Engineer: What surface does the binder cover?

Analyst: A mostly helical face of a putative Fis-like DNA-binding protein from Nitrospinota, with a few adjoining loop residues. All structures and outcomes here are inferred by computation, not observed.

Engineer: The target sequence, possibly just one domain, is: MDRTSKDIRTFLEKWLHKSVKQYVSSMDGNEKGDLYDLLVLGLEKPLLEMVLEETNGNQTKAANILGINRNTLRKKIHEHGIQCKVKV

Our starting minibinder is: SSVTERRIDAAFRALERAAAAYPEFLRMARRLRARYRELRRRGLSAFEAMMALDERMDELMEAVDSSGVPERVRRAVRRNLAKLRLLAMFD

Predicted starting complex, target first:
């Protein structure tokens, strides 16, 4: 692994830490936030889209690659509004 | 994606609304959005564009933190700067 890849990883970690710290410090007690949606659910959608694209919409193969059962994947596809394509 | 860009634009607009009563801060916020759009037109990714704005965003936050503005304004500015940084990671 070269130093450039390590430098990028460290920078992304600092960027994430700064951003999350700033978000958390903006909260005022019982206010509802959207941090989970911004980071965790936001990453899940493009992950599912990329694996579905690489498997040409084959949800069984995609579920196997992702390590989740097909029913779970189907629910997540619906929740995220993902359109499955047969060909790229 | 177009969804992420709409969310980024919404965060810039919310930043401007938070600063609306404070001309210096509003001007700084508008310059951030204008520069972001210019960098995107030049072909930079949202993340690259936001990295280029990192120091200017820190300058705005520092100016607001050292001012006498209400806590609501400080928190709103801080929140939307954080959202801009977070949203740019997922373009």
């Amino acid at each position: 692994m070269d130093r450039t890849s390590k430098d990028i990883r460290t920078f992304l970690e600092k960027w994430l830490h700064k951003s999350v710290k700033q978000y958390v410090s903006s909260m005022d007690g019982n206010e509802k936030g959207d941090l989970y949606d911004l980071l965790v659910l936001g990453l899940e959608k493009p992950l599912l889209e990329m694996v579905l694209e690489e498997t040409n919409g084959n949800q069984t193969k995609a579920a196997n690659i992702l390590g989740i059962n097909r029913n779970t994947l189907r629910k997540k596809i619906h929740e995220h509004g993902i359109q499955c394509k047969v060909k790229v | 994606s177009s969804v992420t860009e709409r969310r980024i634009d919404a965060a810039f607009r919310a930043l401007e609304r938070a600063a609306a009563a404070y001309p210096e801060f509003l001007r700084m916020a508008r310059r951030l959005r204008a520069r972001y759009r210019e960098l995107r037109r030049r072909g930079l990714s949202a993340f690259e564009a936001m990295m280029a704005l990192d120091e200017r965003m820190d300058e705005l936050m520092e100016a607001v933190d050292s001012s006498g503005v209400p806590e609501r304004v400080r928190r709103a500015v801080r929140r939307n700067l954080a959202k801009l940084r977070l949203l740019a990671m997922f373009d």

The first design makes two binder mutations, D54→M in helix 3 and R85→L in helix 4. What do the original residues touch?

Analyst: The start has no reliable pose, so their partners are unknown. This design comes out behind in the prediction. Trading two charges for hydrophobic groups leaves the pose unresolved.

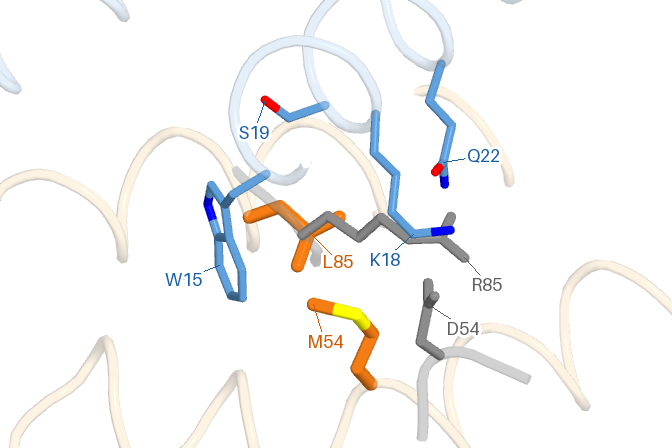
Binder mutations R85→L and D54→M near target W15, K18, S19 and Q22, with old side chains gray, new ones orange and target residues blue. The close-ups each come from a single predicted structure, whose polar contacts are dashed; the text follows the consensus of the predictions, so the two can differ.

Engineer: What about F47→Y with D54→T, both in helix 3?

Analyst: Again the old partners are unknown. The pair is predicted to impair binding, and without a dependable pose I cannot say why.

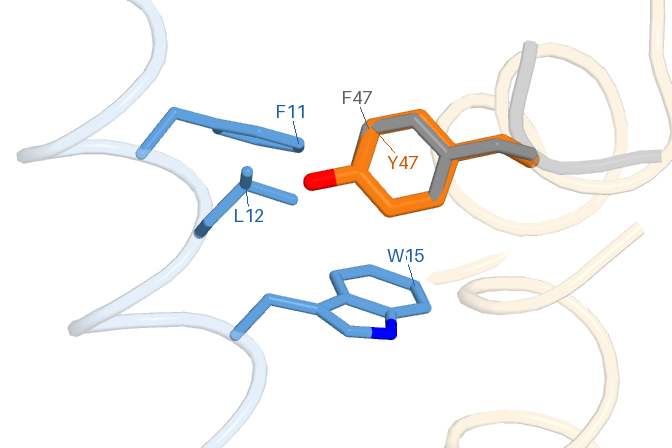
F47→Y beside target F11, L12 and W15.

Engineer: And R7→K in helix 1 with M28→R in helix 2?

Analyst: Neither original residue has an assignable contact. Predicted affinity stays about level, and neither new side chain touches the target consistently. The start remains the baseline.

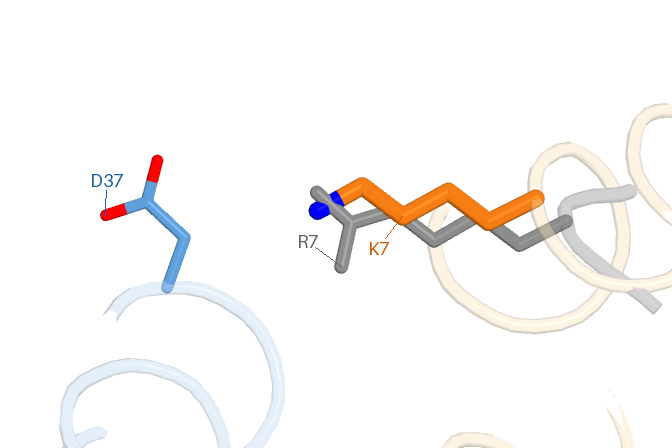
R7→K beside target D37.

Engineer: Suppose helix 4 takes L87→K and M89→Q.

Analyst: From the same uncertain starting point, that gives a poorer predicted binder, still without a settled pose. Losing two hydrophobic side chains may matter, but no contacts confirm it.

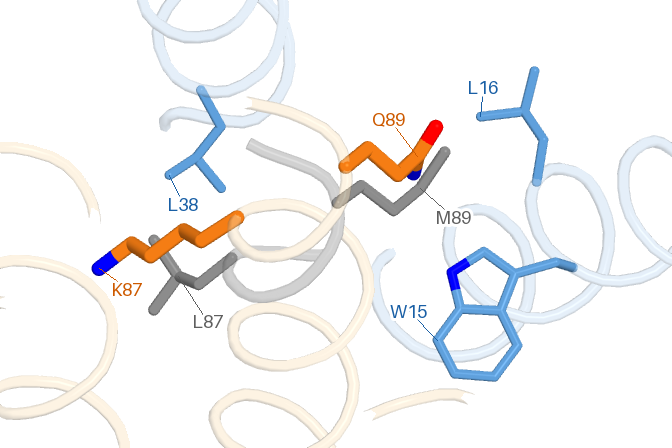
M89→Q and L87→K near target W15, L16 and L38.

Engineer: How do F47→M and D54→Q fare?

Analyst: With no known partners to lose, they are predicted to be harmless, though no improvement. The binder's placement stays uncertain.

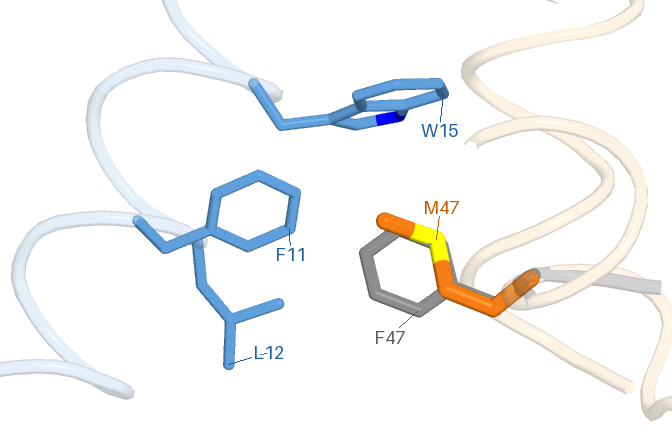
F47→M beside target F11, L12 and W15.

Engineer: What of D58→N in helix 3 and R75→V in helix 4, whose partners are also unknown?

Analyst: Predicted affinity falls. Both mutations remove a charge, but no trustworthy pose emerges to explain the result.

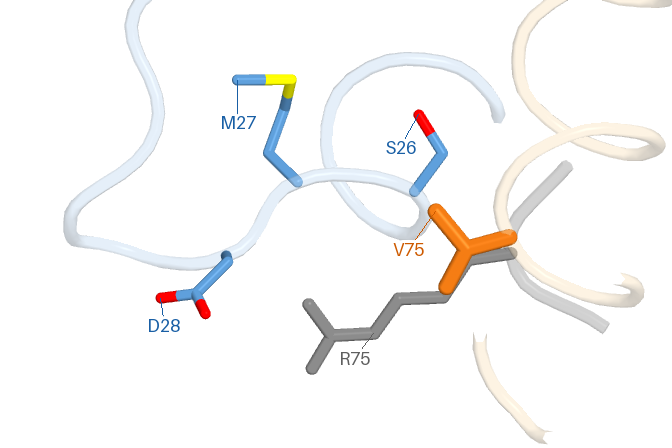
R75→V near target S26, M27 and D28.

Engineer: Next is M51→V in helix 3 with K83→R in helix 4, again without known contacts.

Analyst: This design comes out ahead in the prediction and becomes the baseline, now with a credible pose. V51 rests against target F11 and W15, while R83 forms a salt bridge with target D34 and lies against L38. Compact valine may suit the aromatic patch, and arginine's broad charged tip may reach the aspartate better than lysine's. Their separate shares are unknown.

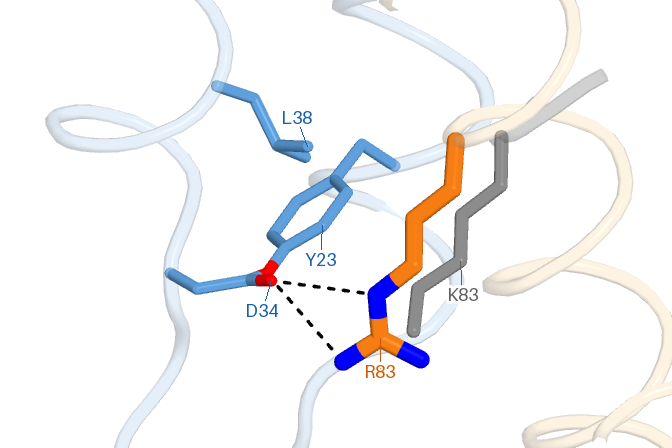
K83→R near target Y23, D34 and L38.

Engineer: On that baseline, what do L87→I and A88→S do in helix 4?

Analyst: L87 leans on target L38, and A88 has no lasting partner. The prediction hardly moves, so neither is kept. I87 still meets L38 and S88 grazes target W15, while binder V3 loses target K45 and binder R7 loses its salt bridge to target D37.

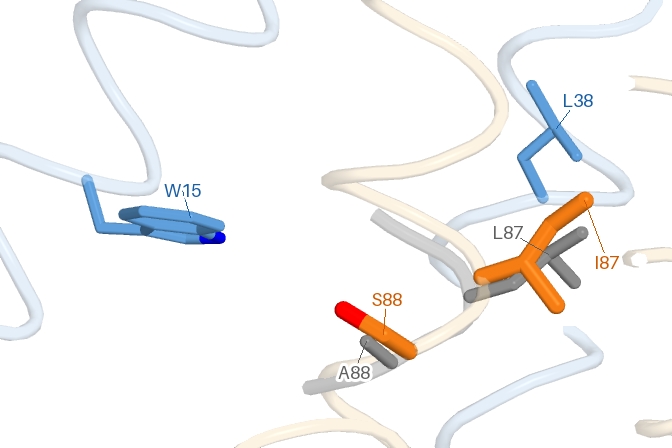
L87→I and A88→S near target W15 and L38.

Engineer: And F47→L with R83→Y?

Analyst: F47 sits against target F11, L12 and W15, and R83 holds D34 and L38. The pair is predicted to be harmful, and the pose becomes unreliable. Leucine offers less surface than phenylalanine, and tyrosine cannot form the salt bridge, so either could be responsible.

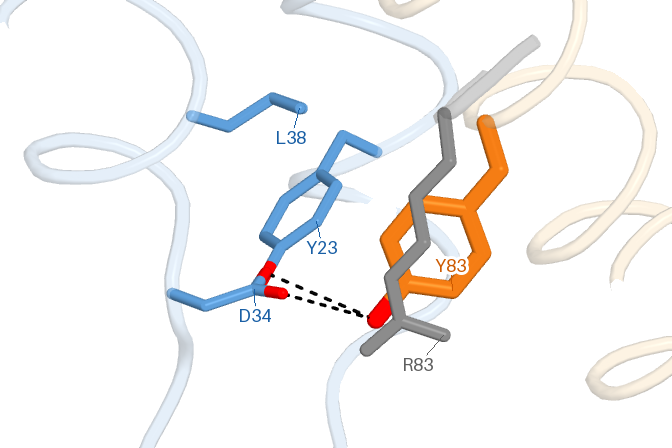
R83→Y near target Y23, D34 and L38.

Engineer: What about R7→T, M50→I in helix 3 and D91→Q at the binder's tail?

Analyst: R7 pairs with target D37, M50 touches target W15, and D91 has no regular contact. Predicted affinity rises, and all three enter the baseline. T7 meets target L41, I50 retains W15, and Q91 hydrogen-bonds to the backbone of target G42. Binder S2 gains target H80, and V3 gains packing and a backbone hydrogen bond with target E79, although V3 leaves target K45 and binder F90 leaves target L39. Better seating of both chain ends may outweigh the lost salt bridge.

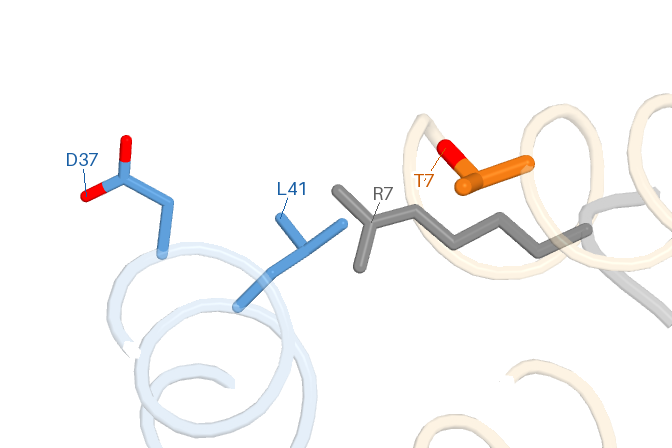
R7→T beside target D37 and L41.

Engineer: How does R79→W in helix 4 do with Q91→S?

Analyst: R79 lies against target Y23 and S26, hydrogen-bonds to the side chain and backbone of S26, and forms a salt bridge with E31. Q91 holds the target G42 backbone. The design comes out far behind in the prediction. W79 keeps the packing and hydrogen-bonds to Y23, but loses arginine's polar links, and the shorter S91 lets go of G42. Binder S2 and V3 also lose target H80 and E79, respectively. A few new contacts elsewhere apparently cannot compensate.

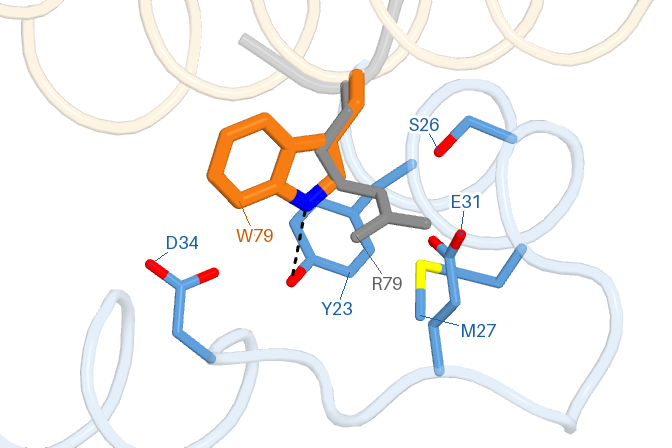
R79→W near target Y23, S26, M27, E31 and D34.

Engineer: Consider L81→Y and A82→F, neighbors in helix 4.

Analyst: L81 only brushes target Q22. A82 nestles against target Q22 and Y23, and its backbone hydrogen-bonds to Q22. Predicted affinity falls sharply, and no convincing pose remains. Phenylalanine probably crowds a spot where alanine allows close approach, though the tyrosine could contribute.

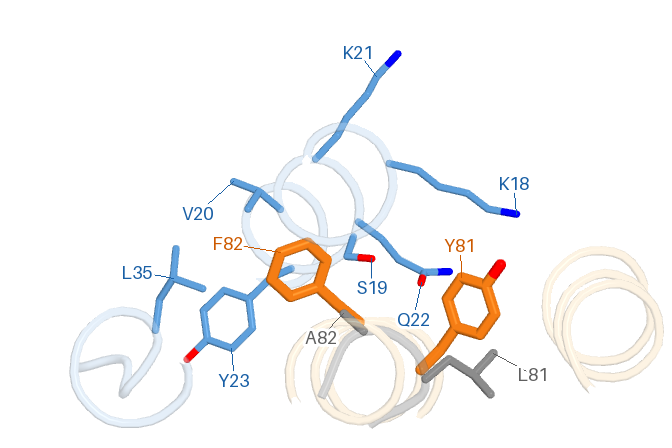
A82→F and L81→Y laid onto the earlier pose, near target S19, Q22, Y23 and L35.

Engineer: What happens with S2→I in the opening loop and L87→Y?

Analyst: S2 touches target H80, and L87 touches target L38. This is a much poorer predicted binder. Y87 still meets L38 and binder F90 regains target L39, but I2 has no stable partner, and V3 loses target E79 and H80. Added bulk at either position may dislodge the binder's N-terminus.

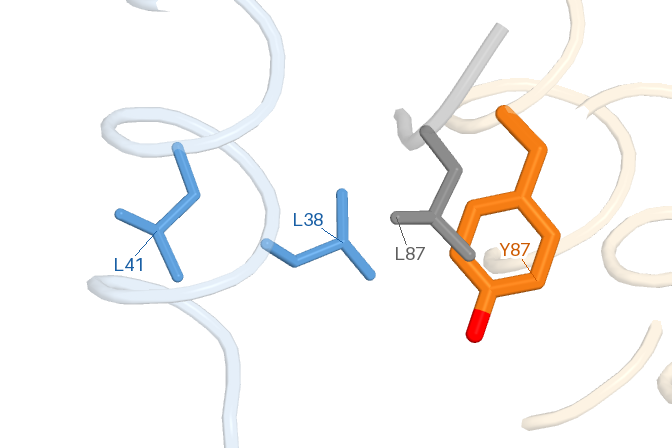
L87→Y beside target L38 and L41.

Engineer: And R75→G with L86→A?

Analyst: R75 hydrogen-bonds to the backbone of target M27, and L86 sits among target S19, Y23, L38 and L39. The pair is predicted to impair binding severely, leaving the pose in doubt. Alanine probably leaves a hollow in that largely hydrophobic cluster, while glycine gives up the hydrogen bond and may loosen the helix.

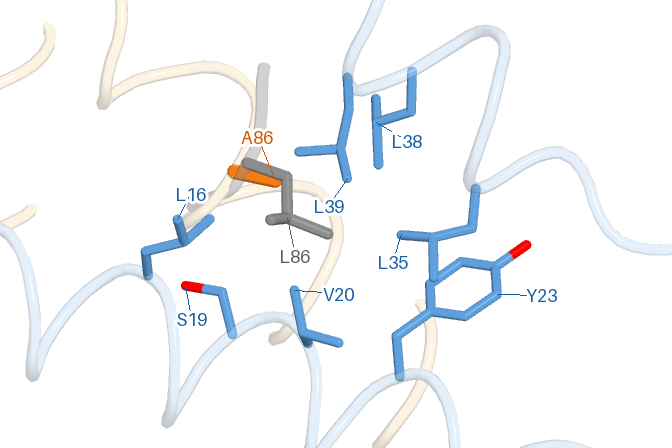
L86→A among target L16, S19, Y23, L38 and L39.

Engineer: What does R78→Q do alone in helix 4?

Analyst: R78 runs along target Q22, S25 and S26. The mutation is predicted to be harmless, but brings no gain and is not kept. Q78 meets the same residues, and binder R79 adds target M27. A long polar side chain seems sufficient here, charged or not.

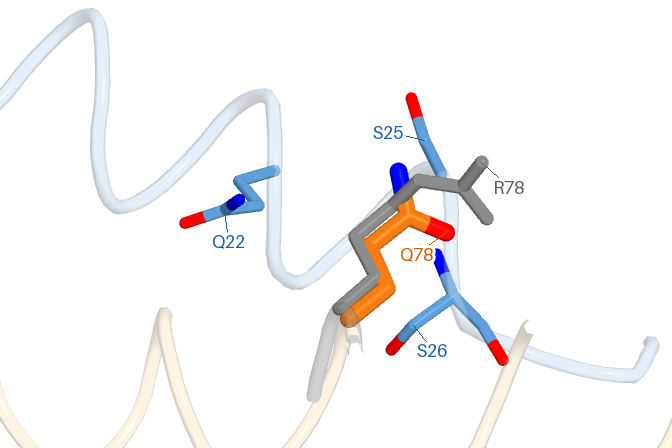
R78→Q beside target Q22, S25 and S26.

Engineer: And T4→V alone in helix 1?

Analyst: T4 makes only glancing contact with target L41 and H80. The mutation is predicted to be helpful and joins the baseline. V4 settles against L41. Valine keeps threonine's shape but replaces its hydroxyl with a methyl, which probably suits the leucine better.

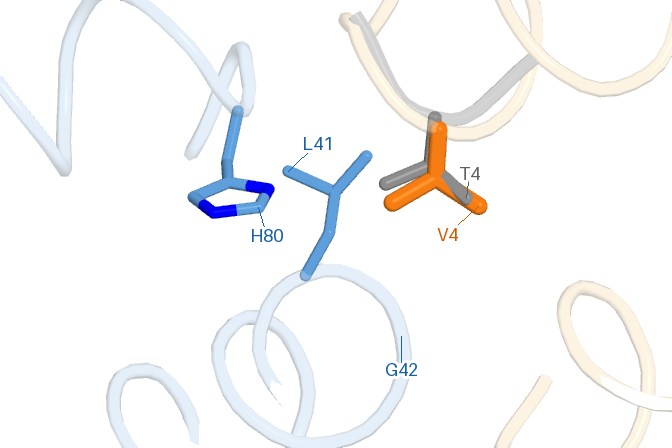
T4→V near target L41, G42 and H80.

Engineer: What about S2→G together with L87→I?

Analyst: S2 contacts target H80, and L87 contacts target L38. The result is a better predicted binder, so both carry forward. G2 skims target E79, H80 and G81, while I87 reaches target L41 as well as L38. Glycine may let the terminus relax, and isoleucine may span the two leucines. However, L87→I brought no gain alongside A88→S earlier, so I cannot credit it alone.

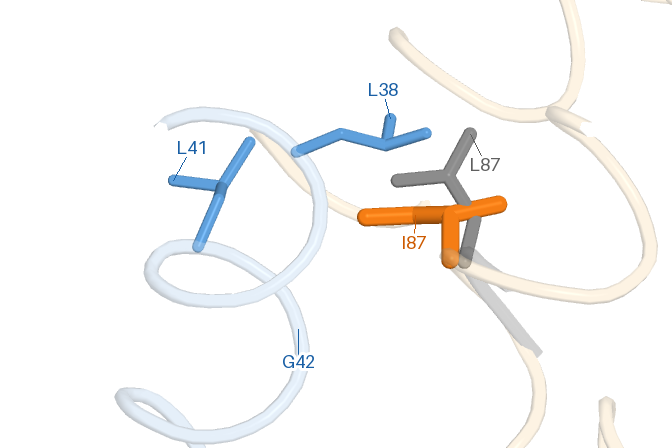
L87→I near target L38, L41 and G42.

Engineer: How does T7→I compare?

Analyst: T7 lightly touches target L38 and L41. Predicted affinity is essentially unchanged, and threonine stays. I7 touches them just as lightly. Binder L86 gains target L35, but V4 and I87 lose target L41, and R75 loses its hydrogen bond to target M27. The extra hydrophobic bulk seems to rearrange contacts without improving the fit.

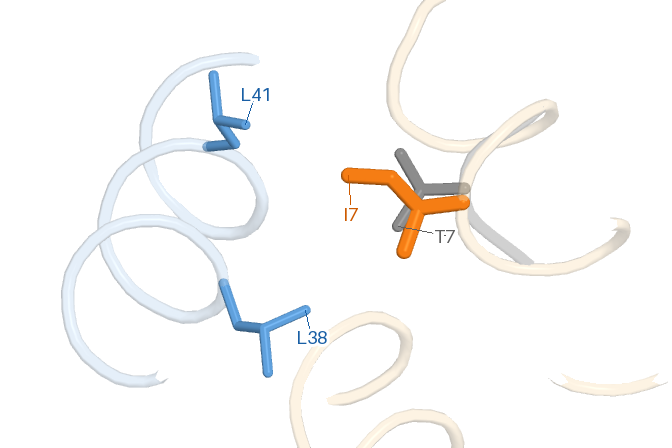
T7→I beside target L38 and L41.

Engineer: And V4→L with R83→A?

Analyst: V4 rests on target L41 and K45. R83 lies against target Y23 and L38 and pairs with D34. This design comes out well behind in the prediction, a large loss. L4 keeps its partners and adds target H80, but A83 merely grazes L38, and binder R79 loses its hydrogen bond to the target S26 backbone. Despite some gains elsewhere, losing R83's salt bridge and packing is the likelier cause, though the mutations are not separated.

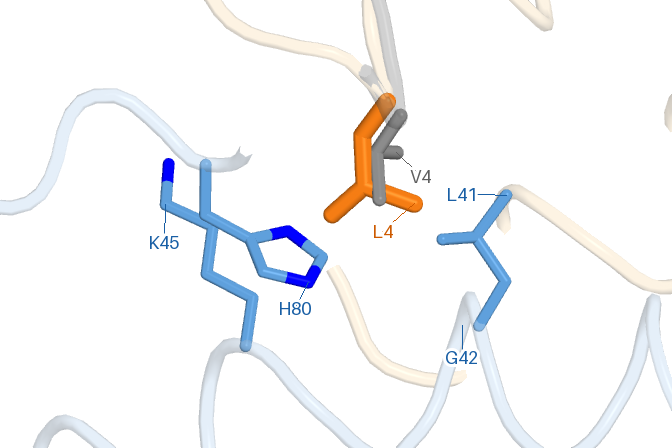
V4→L near target L41, G42, K45 and H80.

Engineer: Which design is best overall?

Analyst: The one carrying S2→G, T4→V, R7→T, M50→I, M51→V, K83→R, L87→I and D91→Q. It is a far better predicted binder than the start, with a confidently modelled interface: SGVVERTIDAAFRALERAAAAYPEFLRMARRLRARYRELRRRGLSAFEAIVALDERMDELMEAVDSSGVPERVRRAVRRNLARLRLIAMFQ

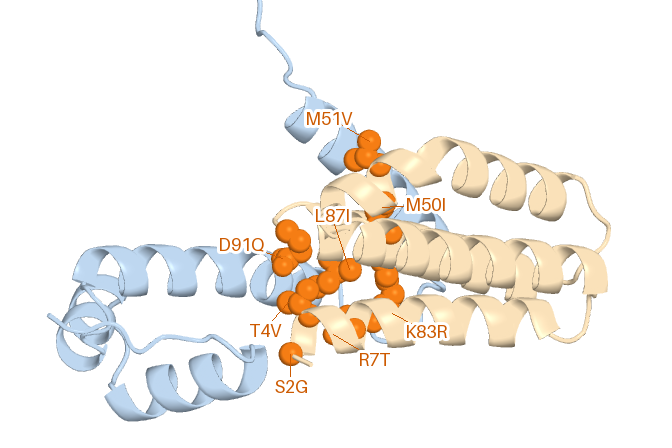
The whole final complex, with the target pale blue, the binder pale orange and side chains that differ from the start as orange spheres.

Engineer: So what does this target want from a binder?

Analyst: The predictions favor hydrophobic side chains of fitting size across two patches. Binder F47, I50, V51 and M89 cover the patch around target W15, including F11, L12 and L16. Binder L86, I87 and F90 cover the one running from target Y23 through L38, L39, L41 and L43. V3 and V4 extend that coverage near target L41, with position 4 giving the clearest single lesson: valine over threonine.

Around those patches, the predictions favor matched charges and hydrogen bonds. Binder R79 and R83 pair with target E31 and D34, and binder D54 and D58 pair with target K18. R75 and Q91 reach the target backbone. R85 contacts target W15, S19 and Q22, although it sits near the like charge of K18. Positions 7 and 78 appear more tolerant.

They also favor keeping positions 2 and 82 small. Avoid aromatics there or at 81 and 87, shrinking L86, and replacing the arginines at 75, 79 and 83, bearing in mind that these cautions all come from paired mutations.